# Substitutions at a nanobody interface with RPUSD3

The starting design is a 123-residue nanobody (VHH) that finds no well-defined position on its target, human mitochondrial mRNA pseudouridine synthase RPUSD3. All structures and outcomes are computed rather than measured, with each effect drawn from a comparison of predicted interfaces.

Target sequence: LGVRPVPEDAGFGTEARHQRQPRGSCQRSGPLGDQPFAGLLPKNLSREELVDALRAAVVDRKGPLVTLNKPQGLPVTGKPGELTLFSVLPELSQSLGLREQELQVVRASGKESSGLVLLSSCPQTASRLQKYFTHARRAQRPTATYCAVTDGIPAASEGKIQAALKLEHIDGVNLTVPVKAPSRKDILEGVKKTLSHFRVVATGSGCALVQLQPLTVFSSQLQVHMVLQLCPVLGDHMYSARVGTVLGQRFLLPAENNKPQRQVLDEALLRRLHLTPSQAAQLPLHLHLHRLLLPGTRARDTPVELLAPLPPYFSRTLQCLGLRLQ

Starting design: EVQLVESGGGLVKPGGSLRLSCAASGFTFSNYAAAWFRQAPGKEREFVSAISWSGSTYYADSVKGRFTISRDNAKNSLYLQMNSLRAEDTAVYYCAATPGYEDFYSPHEYDYWGQGTLVTVSS

Structure prediction before any mutation:
Amino acid sequence: LGVRPVPEDAGFGTEARHQRQPRGSCQRSGPLGDQPFAGLLPKNLSREELVDALRAAVVDRKGPLVTLNKPQGLPVTGKPGELTLFSVLPELSQSLGLREQELQVVRASGKESSGLVLLSSCPQTASRLQKYFTHARRAQRPTATYCAVTDGIPAASEGKIQAALKLEHIDGVNLTVPVKAPSRKDILEGVKKTLSHFRVVATGSGCALVQLQPLTVFSSQLQVHMVLQLCPVLGDHMYSARVGTVLGQRFLLPAENNKPQRQVLDEALLRRLHLTPSQAAQLPLHLHLHRLLLPGTRARDTPVELLAPLPPYFSRTLQCLGLRLQ
Amino acid sequence: EVQLVESGGGLVKPGGSLRLSCAASGFTFSNYAAAWFRQAPGKEREFVSAISWSGSTYYADSVKGRFTISRDNAKNSLYLQMNSLRAEDTAVYYCAATPGYEDFYSPHEYDYWGQGTLVTVSS
Repeated sequence: LGVRPVPEDAGFGTEARHQRQPRGSCQRSGPLGDQPFAGLLPKNLSREELVDALRAAVVDRKGPLVTLNKPQGLPVTGKPGELTLFSVLPELSQSLGLREQELQVVRASGKESSGLVLLSSCPQTASRLQKYFTHARRAQRPTATYCAVTDGIPAASEGKIQAALKLEHIDGVNLTVPVKAPSRKDILEGVKKTLSHFRVVATGSGCALVQLQPLTVFSSQLQVHMVLQLCPVLGDHMYSARVGTVLGQRFLLPAENNKPQRQVLDEALLRRLHLTPSQAAQLPLHLHLHRLLLPGTRARDTPVELLAPLPPYFSRTLQCLGLRLQ
Repeated sequence: EVQLVESGGGLVKPGGSLRLSCAASGFTFSNYAAAWFRQAPGKEREFVSAISWSGSTYYADSVKGRFTISRDNAKNSLYLQMNSLRAEDTAVYYCAATPGYEDFYSPHEYDYWGQGTLVTVSS
């Protein structure tokens, strides 16, 4: 056996061992309705303003690699004419002094989430890393770690979430729907088996700070995986209504009968977060691609770790709930 | 049997146009995202364009404004209209499909591939 180049194979890192007690109250918002959540993109953002925001979001540059901390709410892709990360890559490349070289997305946080985006100005580097990530997923070796705050505490402190998922078009909206016991015909109709690992890092106020490691790619899989654990991600206004409560017990509602709705939080949680119900309906999704492992530049080099800081609204939520990443 | 079969490649002068087609069979095409990739001799395969099953489109910067992707789910077909062709567009063009469409720009995420159709742009 050769030298093991990966310094950590658990995928979750050592920060998950840290216990935290509440330290104090979170910072209150200013007067009603003014700044509900710090660090979000403004509405009516111009193209030039988006490029400036992404330039400011650069957290690392090494050779052809550019690493961003993507703000929540910025889609990676979209309809023609829509402002997306993909749509402004040429202007971003120029702003970073990369002339006419095309920046390519190598890896990105999910559409509605925040966190790491890895770009490359070199097609060969992009191809090598994309292959590395695909091979790692097929080998069930996690390279990406998301942090999430969940409404509810998973029954197990760690585990795997397996689900067969399908995209369905319901009332003009594309939704991810679980499929029980998929047949071969279901697979050919686009049902895909998905897998993620999770670990509860901290709990408090009926919520959990959870690390999630996807091992498959599917639209909204981490949000739906947490719904299947009866612990929707905080700020999940697409799938959280699939969790109902009767006599204090949570259960899954049929996906076909539960269109996207603004997430409803109980009164105790609203008090802990210092939010009105109107402000809670505007909660950003608390799902953040926090950590990526990259291969070393040489075969024997240790993996390189990329980190994206938690967004201000995410950190505020942790403070309010007495949760710490470490 | 799952198949993606490209057609419509050929020789064209710079500034000319071609329309590529990809016929899908053996799976429910309308439930898949679809994409075009290309590979020039001695080069890595690169993303050209993708379309989600809901119709959202995206393009590599090098082809934006010149190429148009479309799909016809009733005919199980994907198309790429290529206008204002340049010598650097010379490549084998591949049709690809995947039910998981968040990473349309990565060829390693696609489940099904065609055999390719050659496009040559030369004087």

Numbering is sequential along each chain and follows no antibody scheme. Residues belong to the binder unless assigned to the target.

## CDR3 and the surrounding surface

Due to D61K+T98E+S106D, the predicted interaction is greatly reinforced, and this design becomes the running best. A defined pose appears, with E98 in CDR3 forming a salt bridge to target K192 and D106 resting on the target helix at Q130. Framework K61 only grazes target P90 and E102. The charge pair is a plausible anchor, although its effect is not isolated.

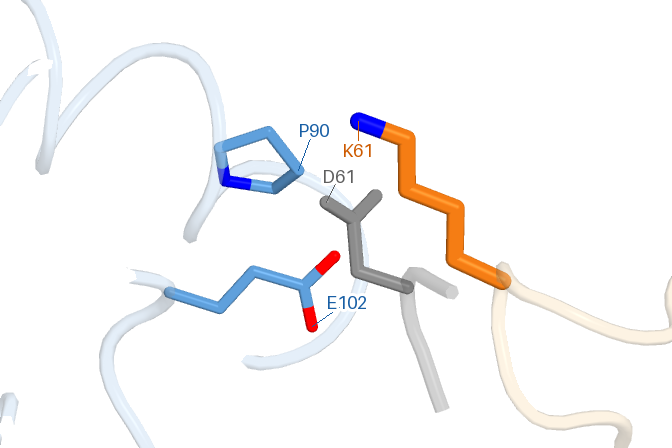
D61K beside target P90 and E102, with the old side chain gray, the new one orange and target residues blue. Only one of the repeated predictions is pictured each time, with dashes for its possible hydrogen bonds; the text counts only contacts that most of the models share.

F104W+P107D leaves predicted affinity about unchanged and is not retained. W104 keeps the phenylalanine's contact with target T77 and adds a backbone hydrogen bond, but loses target F86. Where proline made little contact, D107 pairs with target R107. The pose shifts and W53 leaves target H169, so gains and losses may cancel.

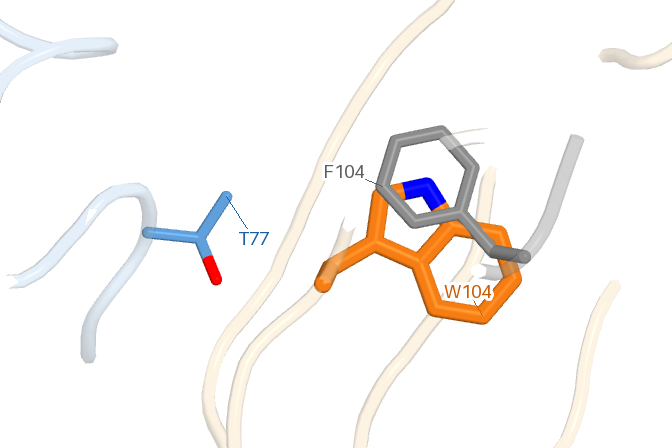
F104W at target T77, with the old binder laid onto the new pose.

In terms of modelled binding, T28R+S54L is neither a gain nor a loss, and the running best stands. In CDR1, R28 preserves the main-chain hydrogen bond to target L188 and adds a salt bridge to target E189. In CDR2, L54 reaches target H169 while W53 loses target N174. The new bridge may be worth little more than the water it displaces.

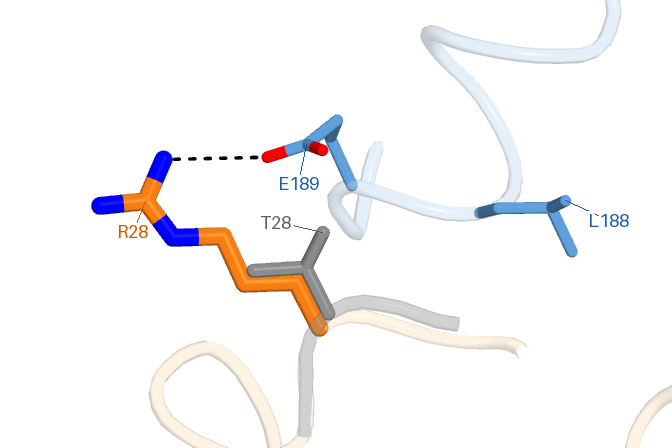
T28R beside target L188 and E189.

Y58H+E98T+P107S registers a large fall in computed affinity and is discarded. H58 still lies against target G78, and position 107 has little contact to lose. T98, however, gives up the bridge to target K192, and D111 separates from target R138. This supports an anchoring role for E98.

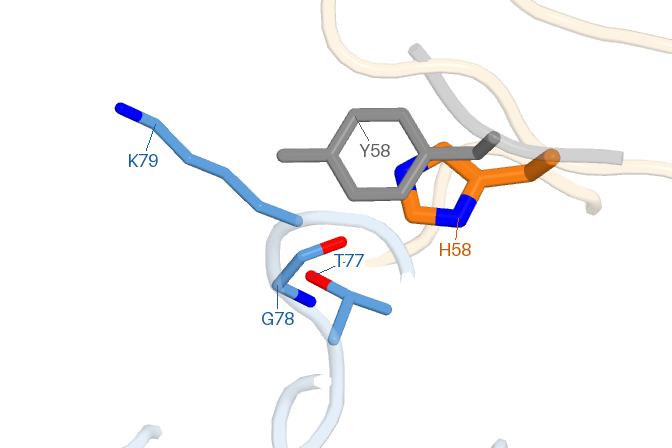
Y58H near target T77, G78 and K79.

For D106E+P107S, the prediction is slightly enhanced binding, and both substitutions are carried forward. One methylene longer than aspartate, E106 leaves target Q130 to form salt bridges with target R107 and R137. In the shifted pose, S107 settles against target Q130 and makes a backbone hydrogen bond to target R137. P107S is thus unlikely to explain the preceding loss alone.

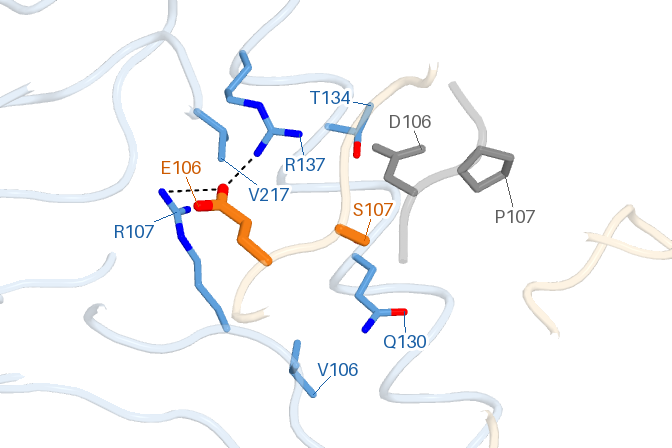
D106E+P107S among target R107, Q130, R137 and V217, with the old binder laid onto the new pose.

## Contacts across the three loops

Due to G55D+Y58V+E102H, the modelled interaction is severely undermined, and the variant is dropped. Position 55 remains peripheral, and V58 keeps the tyrosine's contacts with target T77 and F86. H102 lacks the glutamate's hydrogen bonds to target N174 and S219, and CDR1 loosens from target L188 and E189. These losses may together account for the decline.

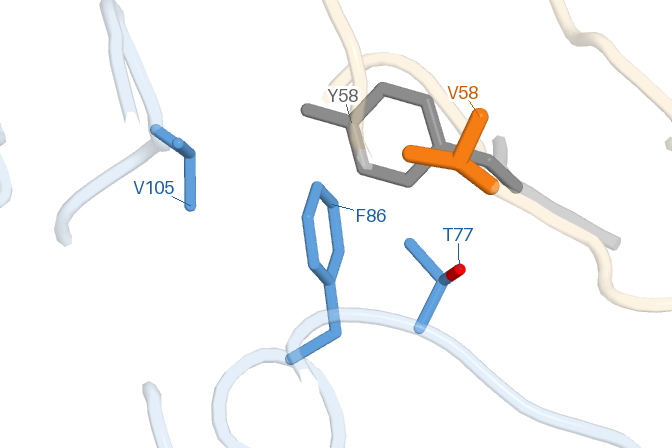
Y58V beside target T77, F86 and V105.

N31R+S56D+D103E sharply lowers predicted affinity and is set aside. R31 gains a salt bridge to target E168, but D56 loses the serine's contact with target G78, and E103 loses the aspartate's hold on target V76. As the pose shifts, Y32 surrenders its hydrogen bonds to the target backbone at I187 and L188. The damage may therefore lie partly away from the substituted sites.

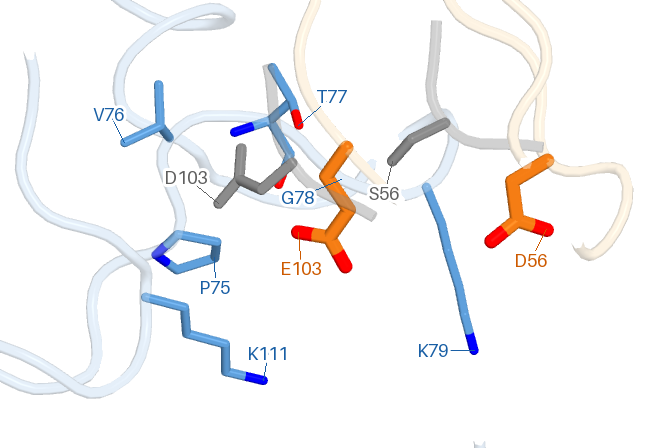
D103E and S56D near target V76, T77, G78 and K79.

For computed binding, E106S+H108D is a large setback from the running best, which stays in place. Short, neutral S106 cannot maintain the bridges to target R107 and R137. Position 108 moves from target V217 to the target helix at T134 and R138. E109 picks up target R137, apparently without offsetting these losses and the diminished contacts of Y32 and W53.

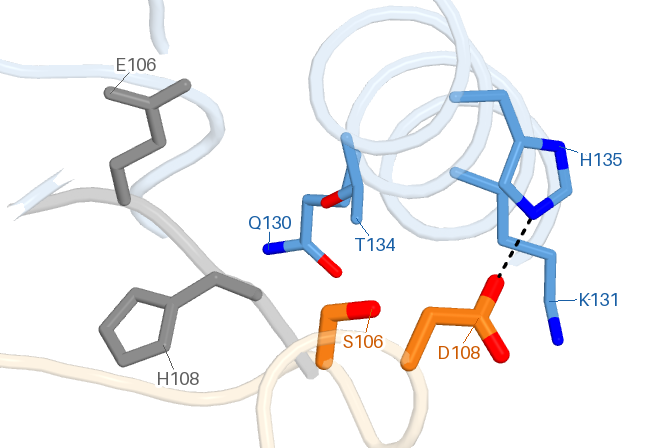
E106S+H108D near target Q130, K131 and T134, with the old binder laid onto the new pose.

S56D+Y101L+E106D is predicted to enhance binding slightly and becomes the running best. In another shift of pose, position 56 moves from target G78 to target K79, a suitable neighbour for an acid. L101, like the tyrosine, hardly engages. D106 returns to target Q130 and forfeits both arginine bridges, which are evidently dispensable here. The contacts do not clearly explain the gain.

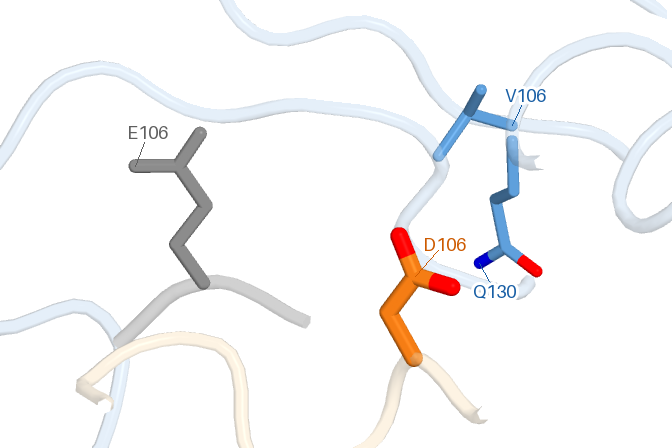
E106D near target V106 and Q130, with the old binder laid onto the new pose.

With Y32M+E98Q+E102Q+F104Q, the predicted interaction is undermined, and none of the substitutions is kept. M32 has no hydroxyl to offer the target backbone at I187 and L188, and neutral Q98 cannot form the salt bridge to target K192. These are the likelier causes, since Q102 retains the hydrogen bond to target S219 and position 104 remains marginal.

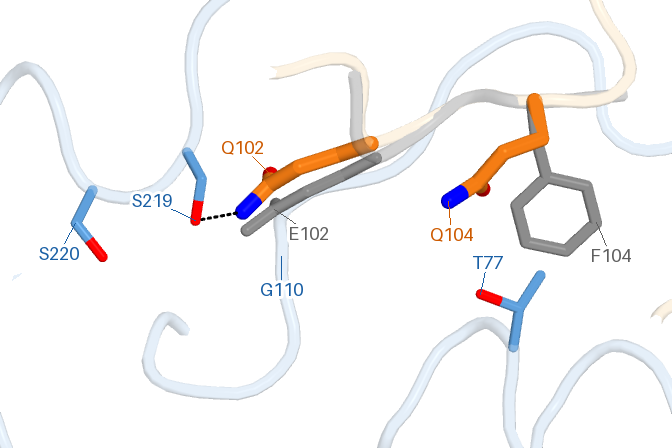
E102Q and F104Q near target T77, S219 and S220.

## CDR1, CDR2 and the adjoining framework

S54Y+D56S+K61R keeps expected affinity roughly level and is not adopted. Y54 exchanges a hydrogen bond with target N174 for simple contact, and S56 lies against target K79 as aspartate does. R61 keeps target P90 but loses target E102. Such modest changes fit the neutral result.

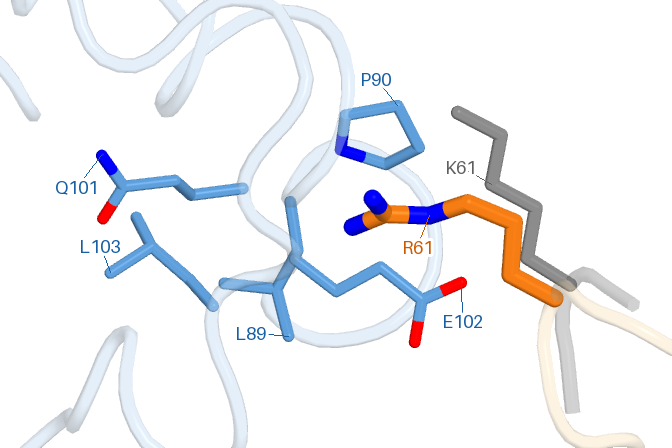
K61R near target L89, P90 and E102.

In terms of predicted binding, G26L+Y32S+D56T+Y59S falls behind the running best and is discarded. L26 sits closer to target L188, T56 moves to target P80, and S59 loses only a glancing contact. S32 loses all the tyrosine's contacts, while F27 and T28 also disengage from target L188. This second loss involving Y32 suggests that it helps seat CDR1.

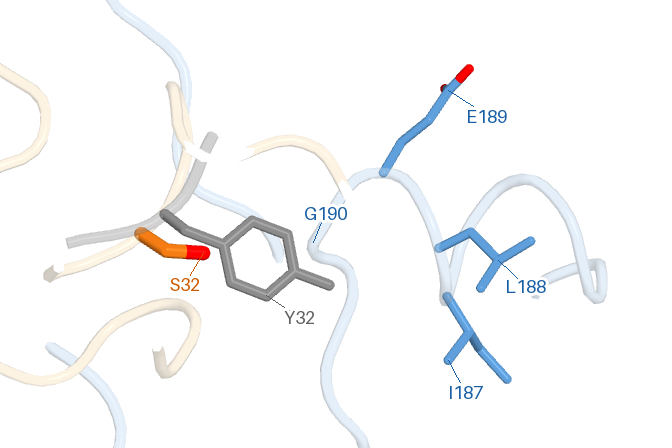
Y32S opposite target I187, L188, E189 and G190.

G26E+T28R+K61R+D103E registers a slight rise in computed affinity and is carried forward. Where lysine only makes contact, R61 forms a salt bridge with target E102, and it also hydrogen-bonds to the target backbone at F86. E103 replaces a now unengaged aspartate, touching target V76 and hydrogen-bonding to target T77. D56 gains a bridge to target K79, whereas E26 stays peripheral and R28 loses the main-chain bond to target L188. K61R and D103E appear earlier in neutral and unfavourable combinations respectively, so any benefit probably depends on context.

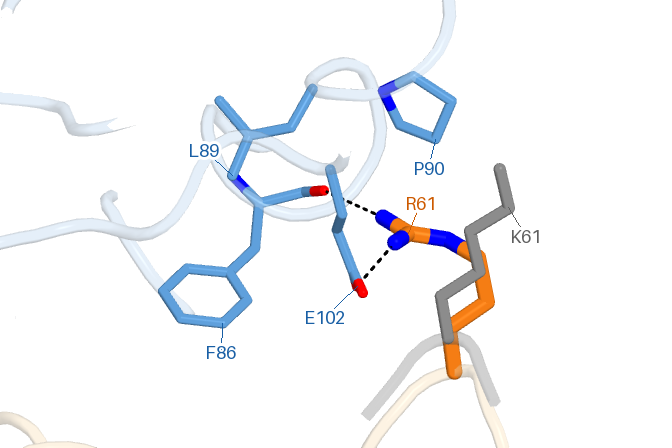
K61R among target F86, L89, P90 and E102.

Examined alone, N31R is predicted to do essentially nothing to binding and is not retained. Arginine keeps the hydrogen bond to the backbone of target E189 but loses the one to its side chain. It pairs with target E168 while approaching the like charge of target K166, and D56 loses its bridge. These effects plausibly balance.

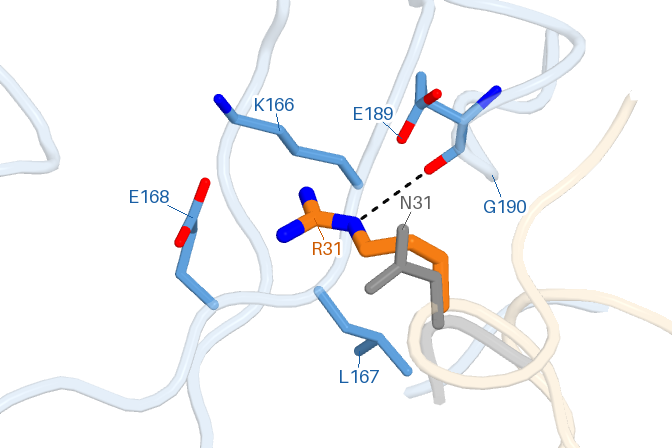
N31R among target K166, E168 and E189.

Under E26G+S54G, the modelled interaction is essentially undisturbed, and the running best is unchanged. Before and after, these positions only skim target L188 and N174, respectively. R28 gains a bridge to target E189 as D56 loses its own to target K79, apparently an even exchange.

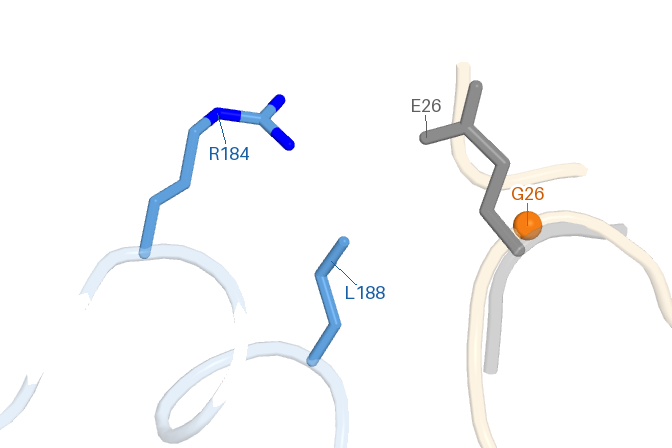
E26G near target R184 and L188.

## The flanks of CDR3 and the neighbouring loops

G100L+H108T+D111A greatly lowers predicted affinity and is rejected. No reliable pose remains, so only the former contacts offer clues. In the running best, G100 bonds main chain to main chain with target S219, an approach that leucine could obstruct. H108 lies along the target helix from S127 to T134, and D111 pairs with target R138. Any of the three substitutions could be responsible.

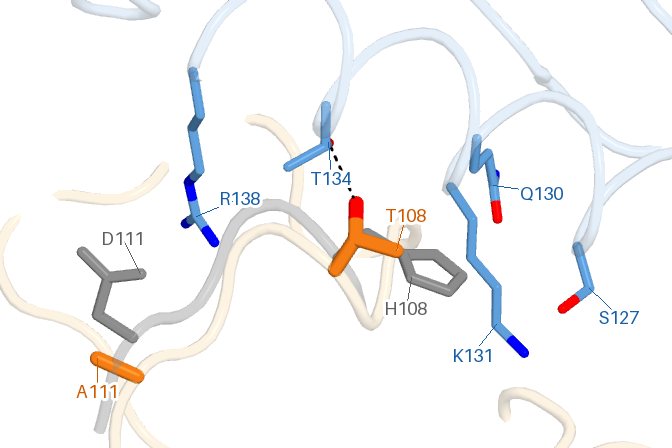
H108T and D111A beside target S127, Q130, K131, T134 and R138.

In computed binding, E26G+S52T is a setback from the running best and is not kept. Neither position engages the target appreciably, before or after, yet W53 loses target H169 and E44 loses contact with target Q124 and S127. Because E26G is tolerated alongside S54G, the branched T52 is the likelier cause, perhaps through displacement of its neighbour W53.

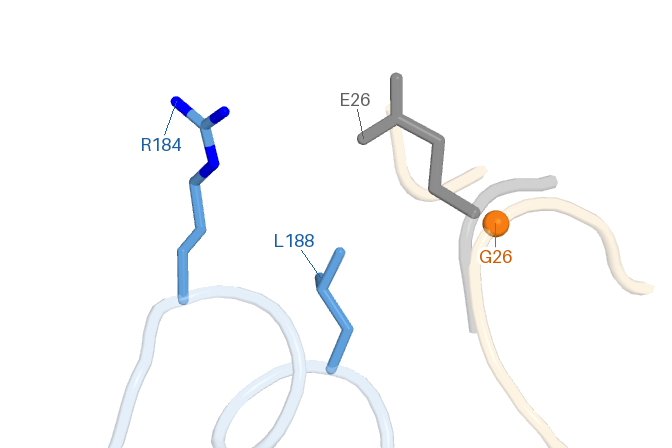
E26G beside target R184 and L188.

## The interface as a whole

The best design overall arises from the step G26E+T28R+K61R+D103E. It has a confidently modelled interface and is predicted to bind far better than the start, from which it differs by G26E+T28R+S56D+D61R+T98E+Y101L+D103E+S106D+P107S.

Final design: EVQLVESGGGLVKPGGSLRLSCAASEFRFSNYAAAWFRQAPGKEREFVSAISWSGDTYYARSVKGRFTISRDNAKNSLYLQMNSLRAEDTAVYYCAAEPGLEEFYDSHEYDYWGQGTLVTVSS

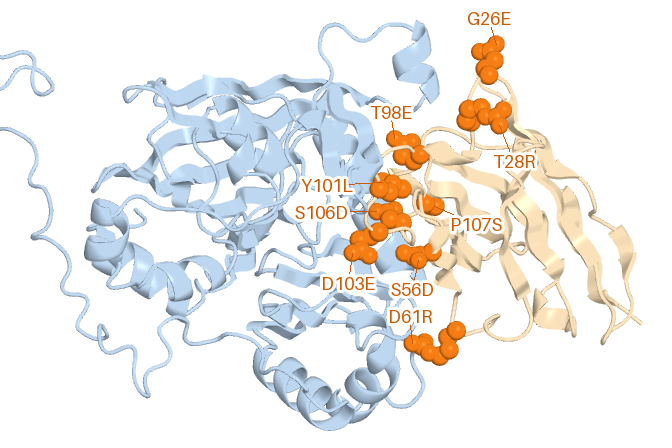
The final complex, with the target pale blue, the binder pale orange and side chains that differ from the start shown as orange spheres.

The predictions favour an acidic CDR3 facing the target's basic residues, with E98, E109 and D111 meeting target K192, R137 and R138, respectively. They also favour glycine at 100, histidine at 108 along the target helix, and either acid at 106. Outside CDR3, the preferred arrangement has Y32 hydrogen-bonding to the target backbone at I187 and L188, and the broad ring of W53 covering target L167 to H169. D56, R61 and E103 add polar contacts with target K79, E102 and T77, although their value appears modest and dependent on context.

Positions 26, 28 and 54 appear tolerant, and 31 accepts arginine. The predictions disfavour combinations that neutralise E98, replace Y32, enlarge S52, exchange E102 for histidine, or disrupt G100, H108 and D111. Since most substitutions are tested in groups, these assignments remain inferences. An added salt bridge often brings no predicted gain when existing contacts are lost in the exchange.